# Fitting a nanobody to a ribonucleotide reductase stimulatory protein

A surface that mixes greasy side chains with charged ones poses an awkward problem: a binder has to cover the nonpolar parts without stripping water from charges it cannot satisfy. This site on the ribonucleotide reductase stimulatory protein from Lactobacillales was such a surface, with isoleucines, proline and aromatic rings lying among lysines and glutamates.

Target sequence: MKVVYFTVTGQTRRFVKKLAVSDPYEIDGIDPEHEVNEPFVLIVPSYSDPAITEPVDEFLSYGTNSKNLKGIVGNGNRNFAELFIITAKELAHKYQKPIIYAFEFNGTPRDVENFRKAVKKLES

Starting nanobody: EVQLVESGGGLVQPGGSLRLSCAASGFNFEGYIMSWVRQAPGKGLEWVATIFAVGVQKDYVDSVQGRFTISRDNAKKSLYLQMNSLRAEDTAVYYCARIAPYGSSGLNSFDKRGQGTLVTVSS

Predicted structure:
Amino acid sequence: MKVVYFTVTGQTRRFVKKLAVSDPYEIDGIDPEHEVNEPFVLIVPSYSDPAITEPVDEFLSYGTNSKNLKGIVGNGNRNFAELFIITAKELAHKYQKPIIYAFEFNGTPRDVENFRKAVKKLES
Amino acid sequence: EVQLVESGGGLVQPGGSLRLSCAASGFNFEGYIMSWVRQAPGKGLEWVATIFAVGVQKDYVDSVQGRFTISRDNAKKSLYLQMNSLRAEDTAVYYCARIAPYGSSGLNSFDKRGQGTLVTVSS
């Protein structure tokens, strides 16, 4: 499963490094219009200001990307309670795709293991 | 119309087991995070367990950890709660609930729930 992700502070990138996947794609905040021509999961941080994560929506609406999106993973901070994974929830609603996992900050070794299990279940 | 219908409640002795079921209809069940919540007599709603869309990530309130198991069957649009080693304090009406699909509610708000099923744990 291809991994696509967006990061503002680098926390999402640190999680993706722990996954040790080949050829992950980081959505470019300046030039997000890039086509991923294979099934993928999206890992996205949450922000209440939609301008911060607008490149993610631009990426998903570009070409055939939304058809290839199979699942969404949210990362955030549970201390923000009502705002936890809000971006993932909004994207999942807009594109009608499942949220398969959520973690805090850059994730733990358990989050890496569970992410892999969630992706495998999605592929079944 | 979104519907959630709970079943499987009943009277059970302490230490016993029950399996609750929730039949979902009128929405894309497989795309939603689902929860069980309960309301003991004279108390407010208490969150019990949550399960993510593909059934891998599960979370439980401390008081039921190790005794209760949440599960789902996306093909049958069904949510389950296996309750083992039941205690008197588990007596409550149990509700199947859908996590709100968007808005500033995190995982702490439910936009739909069923009518509930009563679980009574008594000698």

Every structure and outcome here was predicted from a modeled interface, not measured. A script chose the edits and applied them to the best design so far, called the template. Edited residues always belong to the nanobody, mainly known for binding through its three CDR loops, and numbering runs sequentially along each chain rather than by an antibody scheme.

## Trial 1: Ser104→His

Ser104, in CDR3, only grazed the target's Glu82, Leu83 and Ile86. With histidine there, the design scored level with the template, which was kept. The ring rested against target Leu83, a contact that apparently added little.

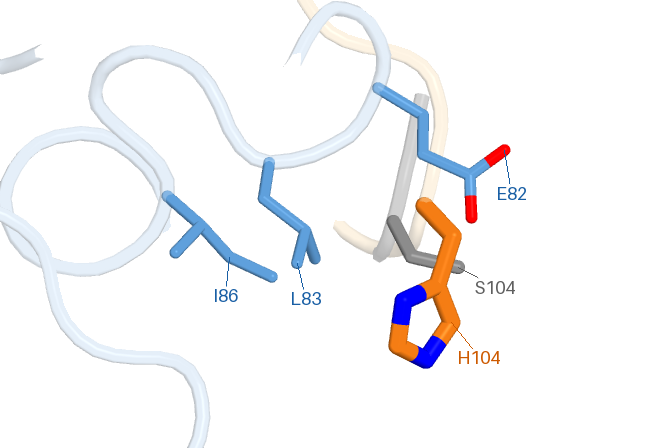
Ser104→His, with the old side chain in gray, the new one in orange and target Glu82, Leu83 and Ile86 in blue. Dashes in these pictures mark polar contacts in a single prediction; a bond that most other predictions lack is treated as absent in the text.

## Trial 2: Val56→Trp + Asn108→Met

Val56, in CDR2, sat against a target helix at Asn114, Lys117, Ala118 and Lys121, while CDR3's Asn108 brushed target Ala81. The pair scored far below the template. No reliable binding arrangement emerged. Tryptophan may have been too bulky beside the helix, though neither edit was tested alone.

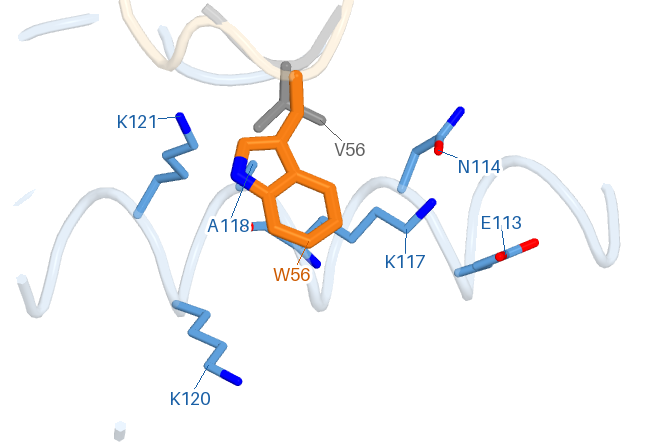
Val56→Trp laid onto the earlier design's pose, near target Asn114, Lys117, Ala118 and Lys121.

## Trial 3: Val56→Asp + Tyr102→Trp

The same helix-facing valine changed along with CDR3's Tyr102, which leaned on target His93. This variant landed far below the template and could not be placed with confidence. Burying a carboxylate can be costly even near lysines, but the larger ring at 102 could also have been responsible.

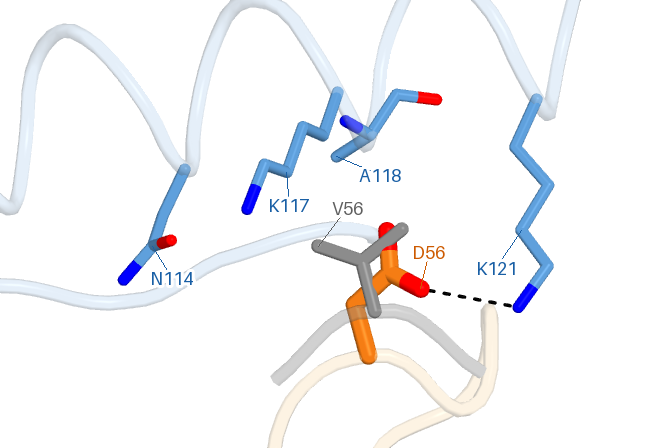
Val56→Asp beside target Asn114, Lys117, Ala118 and Lys121.

## Trial 4: Val56→Tyr + Gln57→Leu

Next to Val56 and its helix contacts, Gln57 lay against target Tyr101 and hydrogen-bonded to the backbone of target Ala102. Replacing both gave a score far below the template's, and the geometry became uncertain. Leucine's side chain cannot form that hydrogen bond, and tyrosine needs more room than valine, so either might have unsettled CDR2.

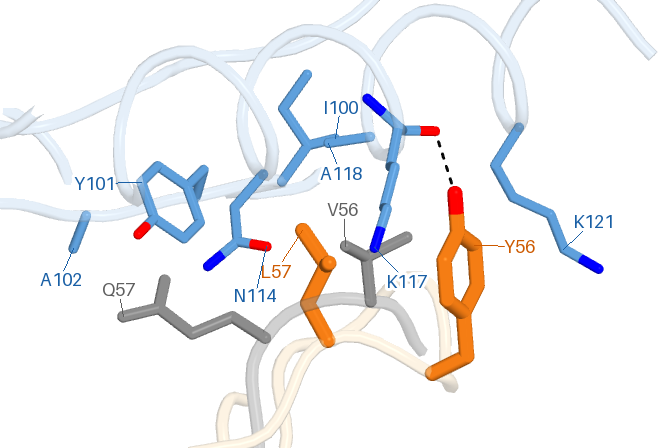
Val56→Tyr + Gln57→Leu, with target residues including Tyr101, Ala102, Ala118 and Lys121.

## Trial 5: Gln57→Val + Tyr102→Leu

Gln57 supplied the bond to target Ala102, and Tyr102 the contact with target His93. The edited design scored far below the template, without a trustworthy model of the complex. Losing the glutamine amide was again a plausible cause, but it could not be separated from losing the tyrosine ring.

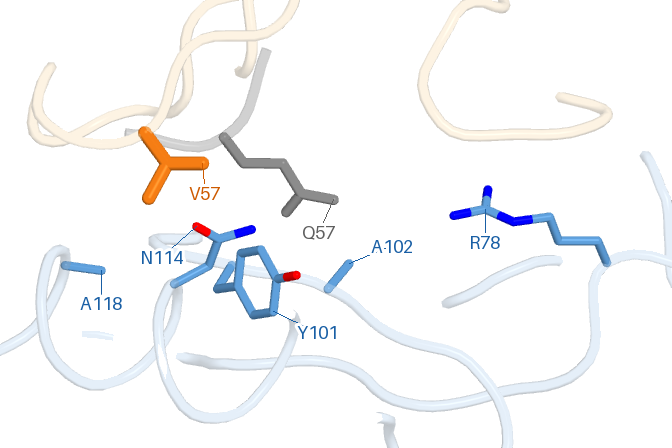
Gln57→Val near target Arg78, Tyr101 and Ala102.

## Trial 6: Phe52→Leu + Ala100→Glu

Phe52, in CDR2, covered the target stretch from Ile99 to Ala102, and the backbone of CDR3's Ala100 hydrogen-bonded to target Lys89. The score fell far below the template's. New contacts could not be assigned reliably. Leucine perhaps failed to replace the broad aromatic face, or glutamate may have crowded CDR3.

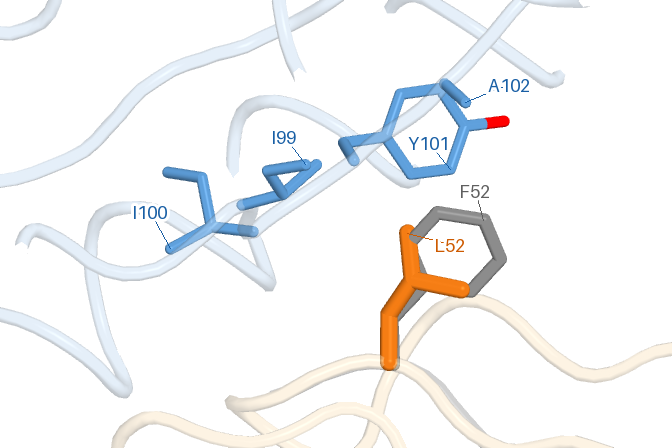
Phe52→Leu against target Ile99, Ile100, Tyr101 and Ala102.

## Trial 7: Gly31→Asn

Gly31, in CDR1, made only glancing contact with target Lys97, Pro98 and Ile99. Asparagine scored above the template and was carried forward. It settled against target Pro98, suggesting that a side chain here filled space glycine had left empty.

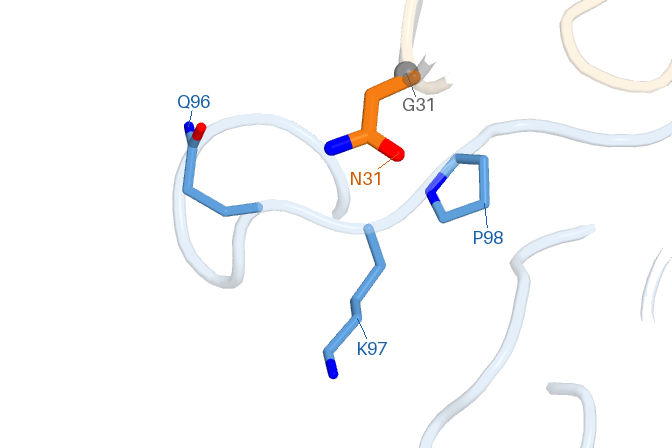
Gly31→Asn beside target Gln96, Lys97 and Pro98.

## Trial 8: Gln57→Ile + Gly103→Met

Gln57 touched target Tyr101 and Ala102 and bonded to the latter's backbone, while CDR3's Gly103 skimmed target Ile86 and Lys89. Together the edits scored far below the template, leaving no dependable pose. Valine, leucine and isoleucine at 57 had now all accompanied large losses, hinting that the amide mattered, although each came with a second edit.

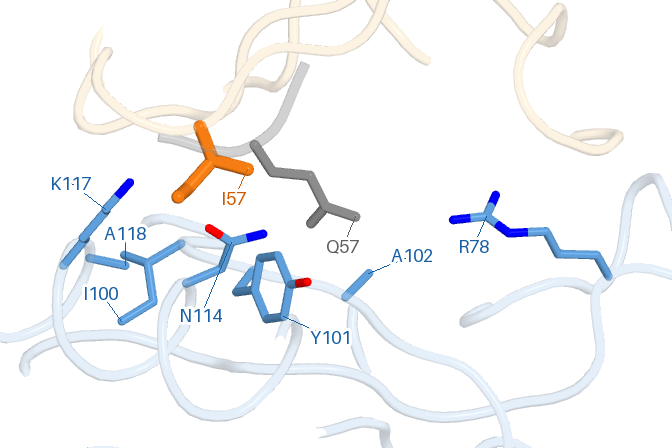
Gln57→Ile among target residues including Arg78, Tyr101 and Ala102.

## Trial 9: Asn31→Asp

Asn31 rested on target Pro98. Its similarly shaped but charged counterpart scored below the template. Aspartate kept only faint contact with target Gln96, Pro98 and Ile99, probably because a carboxylate prefers water to a proline ring. Nearby target Lys97 evidently did not compensate.

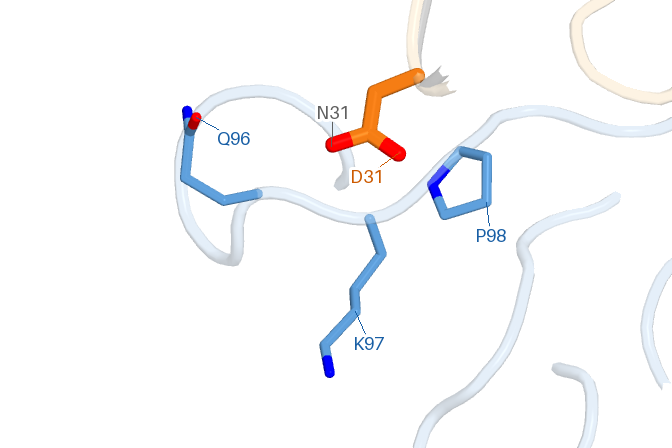
Asn31→Asp near target Gln96, Lys97 and Pro98.

## Trial 10: Val54→Thr + Leu107→Ile

CDR2's Val54 nestled among target Ile100, Ala118, Lys121 and Leu122, and CDR3's Leu107 met target Phe84. The variant came in below the template. Thr54 held only Ile100 and Lys121, while Ile107 left Phe84 and merely brushed target Ala81. Added polarity at one position and shifted branching at the other may each have loosened the fit.

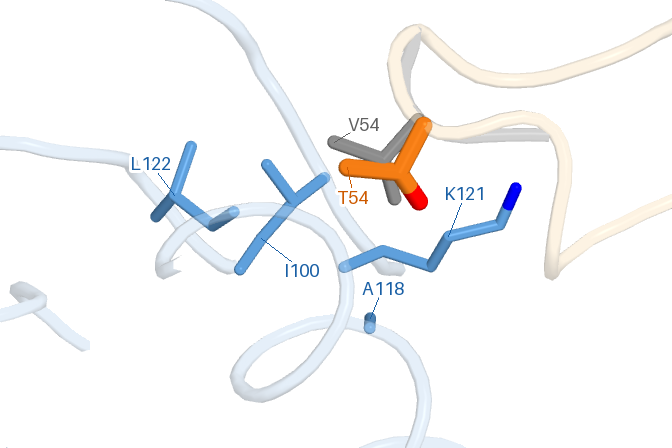
Val54→Thr among target Ile100, Ala118, Lys121 and Leu122.

## Trial 11: Asn31→Ile + Ser105→Gly

Asn31 contacted target Pro98, while in this template CDR3's Ser105 hardly reached target Ala81, Glu82 and Lys89. The combination scored above the template and replaced it.

Ile31 spread across target Gln96, Lys97 and Pro98, and Gly105 hydrogen-bonded through its backbone to target Glu82, including backbone to backbone. Elsewhere, Tyr102 gained contact with target Glu90, and Gly103's backbone bonded to Lys89. Broader packing in CDR1, a more pliable CDR3 or both could explain the gain.

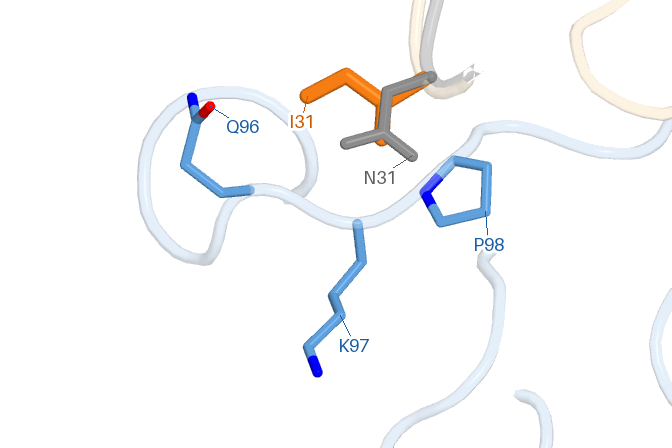
Asn31→Ile alongside target Gln96, Lys97 and Pro98.

## Trial 12: Ala100→Ser + Gly106→Ser

Both of these CDR3 residues hydrogen-bonded to target Lys89 through their backbones. The two serines put the score below the template's. Ser100 had no lasting target contact, Ser106 only grazed target Glu82, and the contacts recently gained by Tyr102 and Gly103 disappeared. The loop seemed to have shifted away from the lysine.

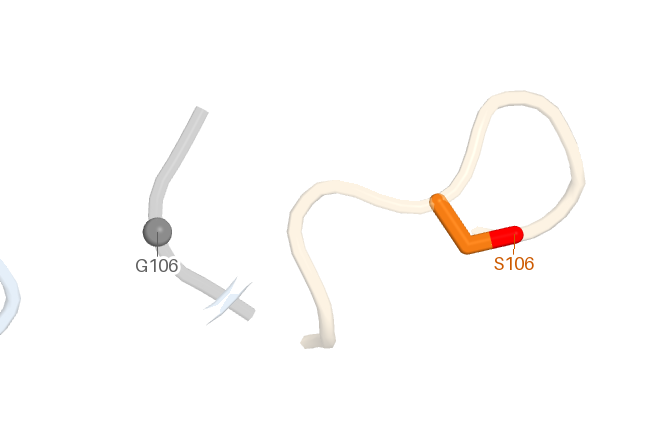
Gly106→Ser with the old binder laid onto the new pose and no target residue close enough to be drawn.

## Trial 13: Phe52→Val + Asn108→Glu

Phe52 lay along target Ile99 through Ala102, whereas Asn108 scarcely met target Ala81. This design scored far below the template, and its placement was unresolved. As in trial 6, a smaller side chain at 52 may have left a gap, though the new charge at 108 remained a suspect.

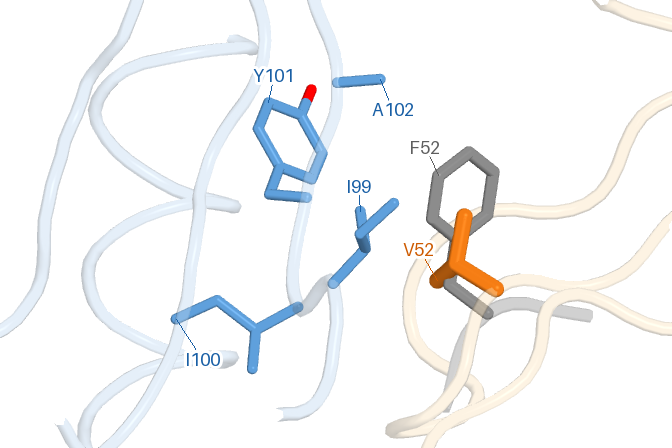
Phe52→Val facing target Ile99, Ile100, Tyr101 and Ala102.

## Trial 14: Val54→Asn + Tyr102→Asp

Val54 occupied its niche between target Ile100, Ala118, Lys121 and Leu122, and Tyr102 lay on target Glu90 and His93. The result was a score far below the template's.

Asn54 hydrogen-bonded to the Ala118 backbone and, through its own backbone, to Lys121, but lost packing against Ala118 and Leu122. Asp102 only skirted target Lys89, Glu90 and His93. The new bonds apparently did not repay the lost packing, and Glu90 may have repelled the aspartate.

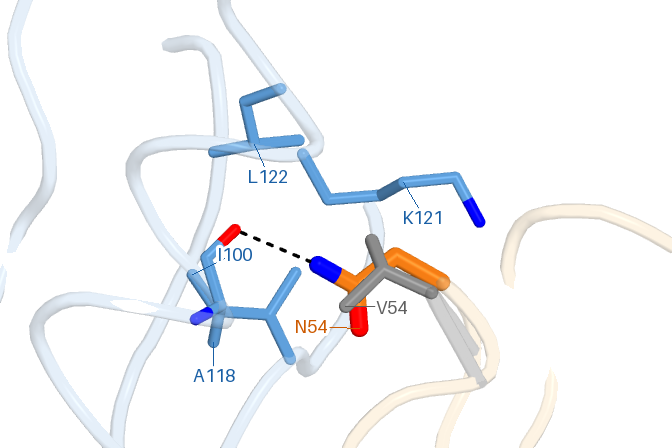
Val54→Asn amid target Ile100, Ala118, Lys121 and Leu122.

## Trial 15: Tyr102→Ile + Gly106→Ser

Tyr102 touched target Glu90 and His93, and Gly106's backbone bonded to target Lys89. This pair scored above the template, and both edits were carried forward.

Ile102 retained His93. Ser106 kept the Lys89 bond, pressed against target Glu82 and bonded backbone to backbone with target Ala81. Ser104 gained a bond to Glu82 and a backbone bond to Lys89, which Gly103 released, and Gly105's backbone paired with that of target Ile85. Since Gly106→Ser had also appeared in trial 12, its effect probably depended on the rest of the loop.

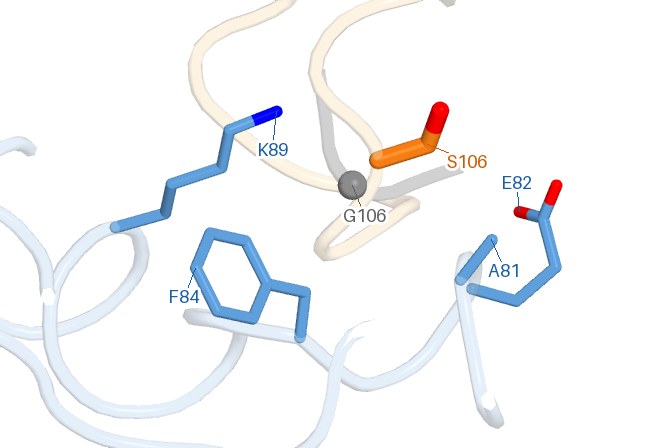
Gly106→Ser beside target Ala81, Glu82, Phe84 and Lys89.

## Trial 16: Asn28→Gln + Ser106→Met

CDR1's Asn28 lightly touched target Gln96, while Ser106 engaged target Ala81, Glu82 and Lys89. The variant scored about even with the template, which stayed. Gln28 found no steady partner. Met106 added packing against Ala81 but lost the Lys89 bond, and Gly105 lost its bond to target Ile85, so gains and losses may have canceled.

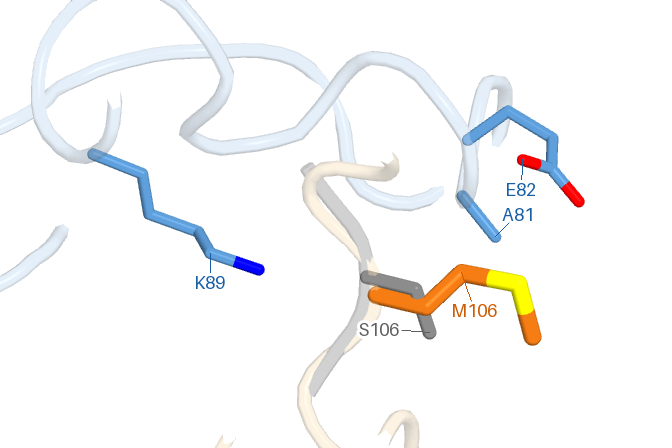
Ser106→Met near target Ala81, Glu82 and Lys89.

## The final design and what the target wanted

The best design came from trial 15. It carried Gly31→Ile + Tyr102→Ile + Ser105→Gly + Gly106→Ser, scored far above the start and had a confidently predicted interface.

Final nanobody: EVQLVESGGGLVQPGGSLRLSCAASGFNFEIYIMSWVRQAPGKGLEWVATIFAVGVQKDYVDSVQGRFTISRDNAKKSLYLQMNSLRAEDTAVYYCARIAPIGSGSLNSFDKRGQGTLVTVSS

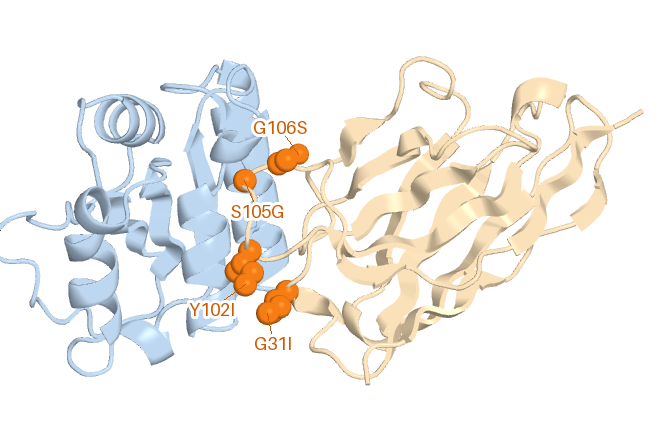
The final complex, with the target in pale blue, the binder in pale orange and side chains that differ from the start as orange spheres.

The predictions favored keeping CDR2 intact: aromatic Phe52 over target Ile99 to Ala102, Ala53 bonded backbone to backbone with Ile99, compact nonpolar valines at 54 and 56 against the helix, and the Gln57 amide reaching the target's backbone. Every variant that altered this loop scored lower, although each carried two edits.

Predicted gains came from the other loops. Binder position 31 favored an uncharged side chain able to cover target Pro98. CDR3 did best with Ile102 on target His93, Leu107 on target Phe84, and small residues at 100 and 104 to 106 offering their backbones to target Ala81, Glu82, Ile85 and Lys89.

The models argued against aspartate at binder position 31 and, less directly, against shrinking 52, making 54 polar, adding bulk or charge at 56, or making 57 nonpolar.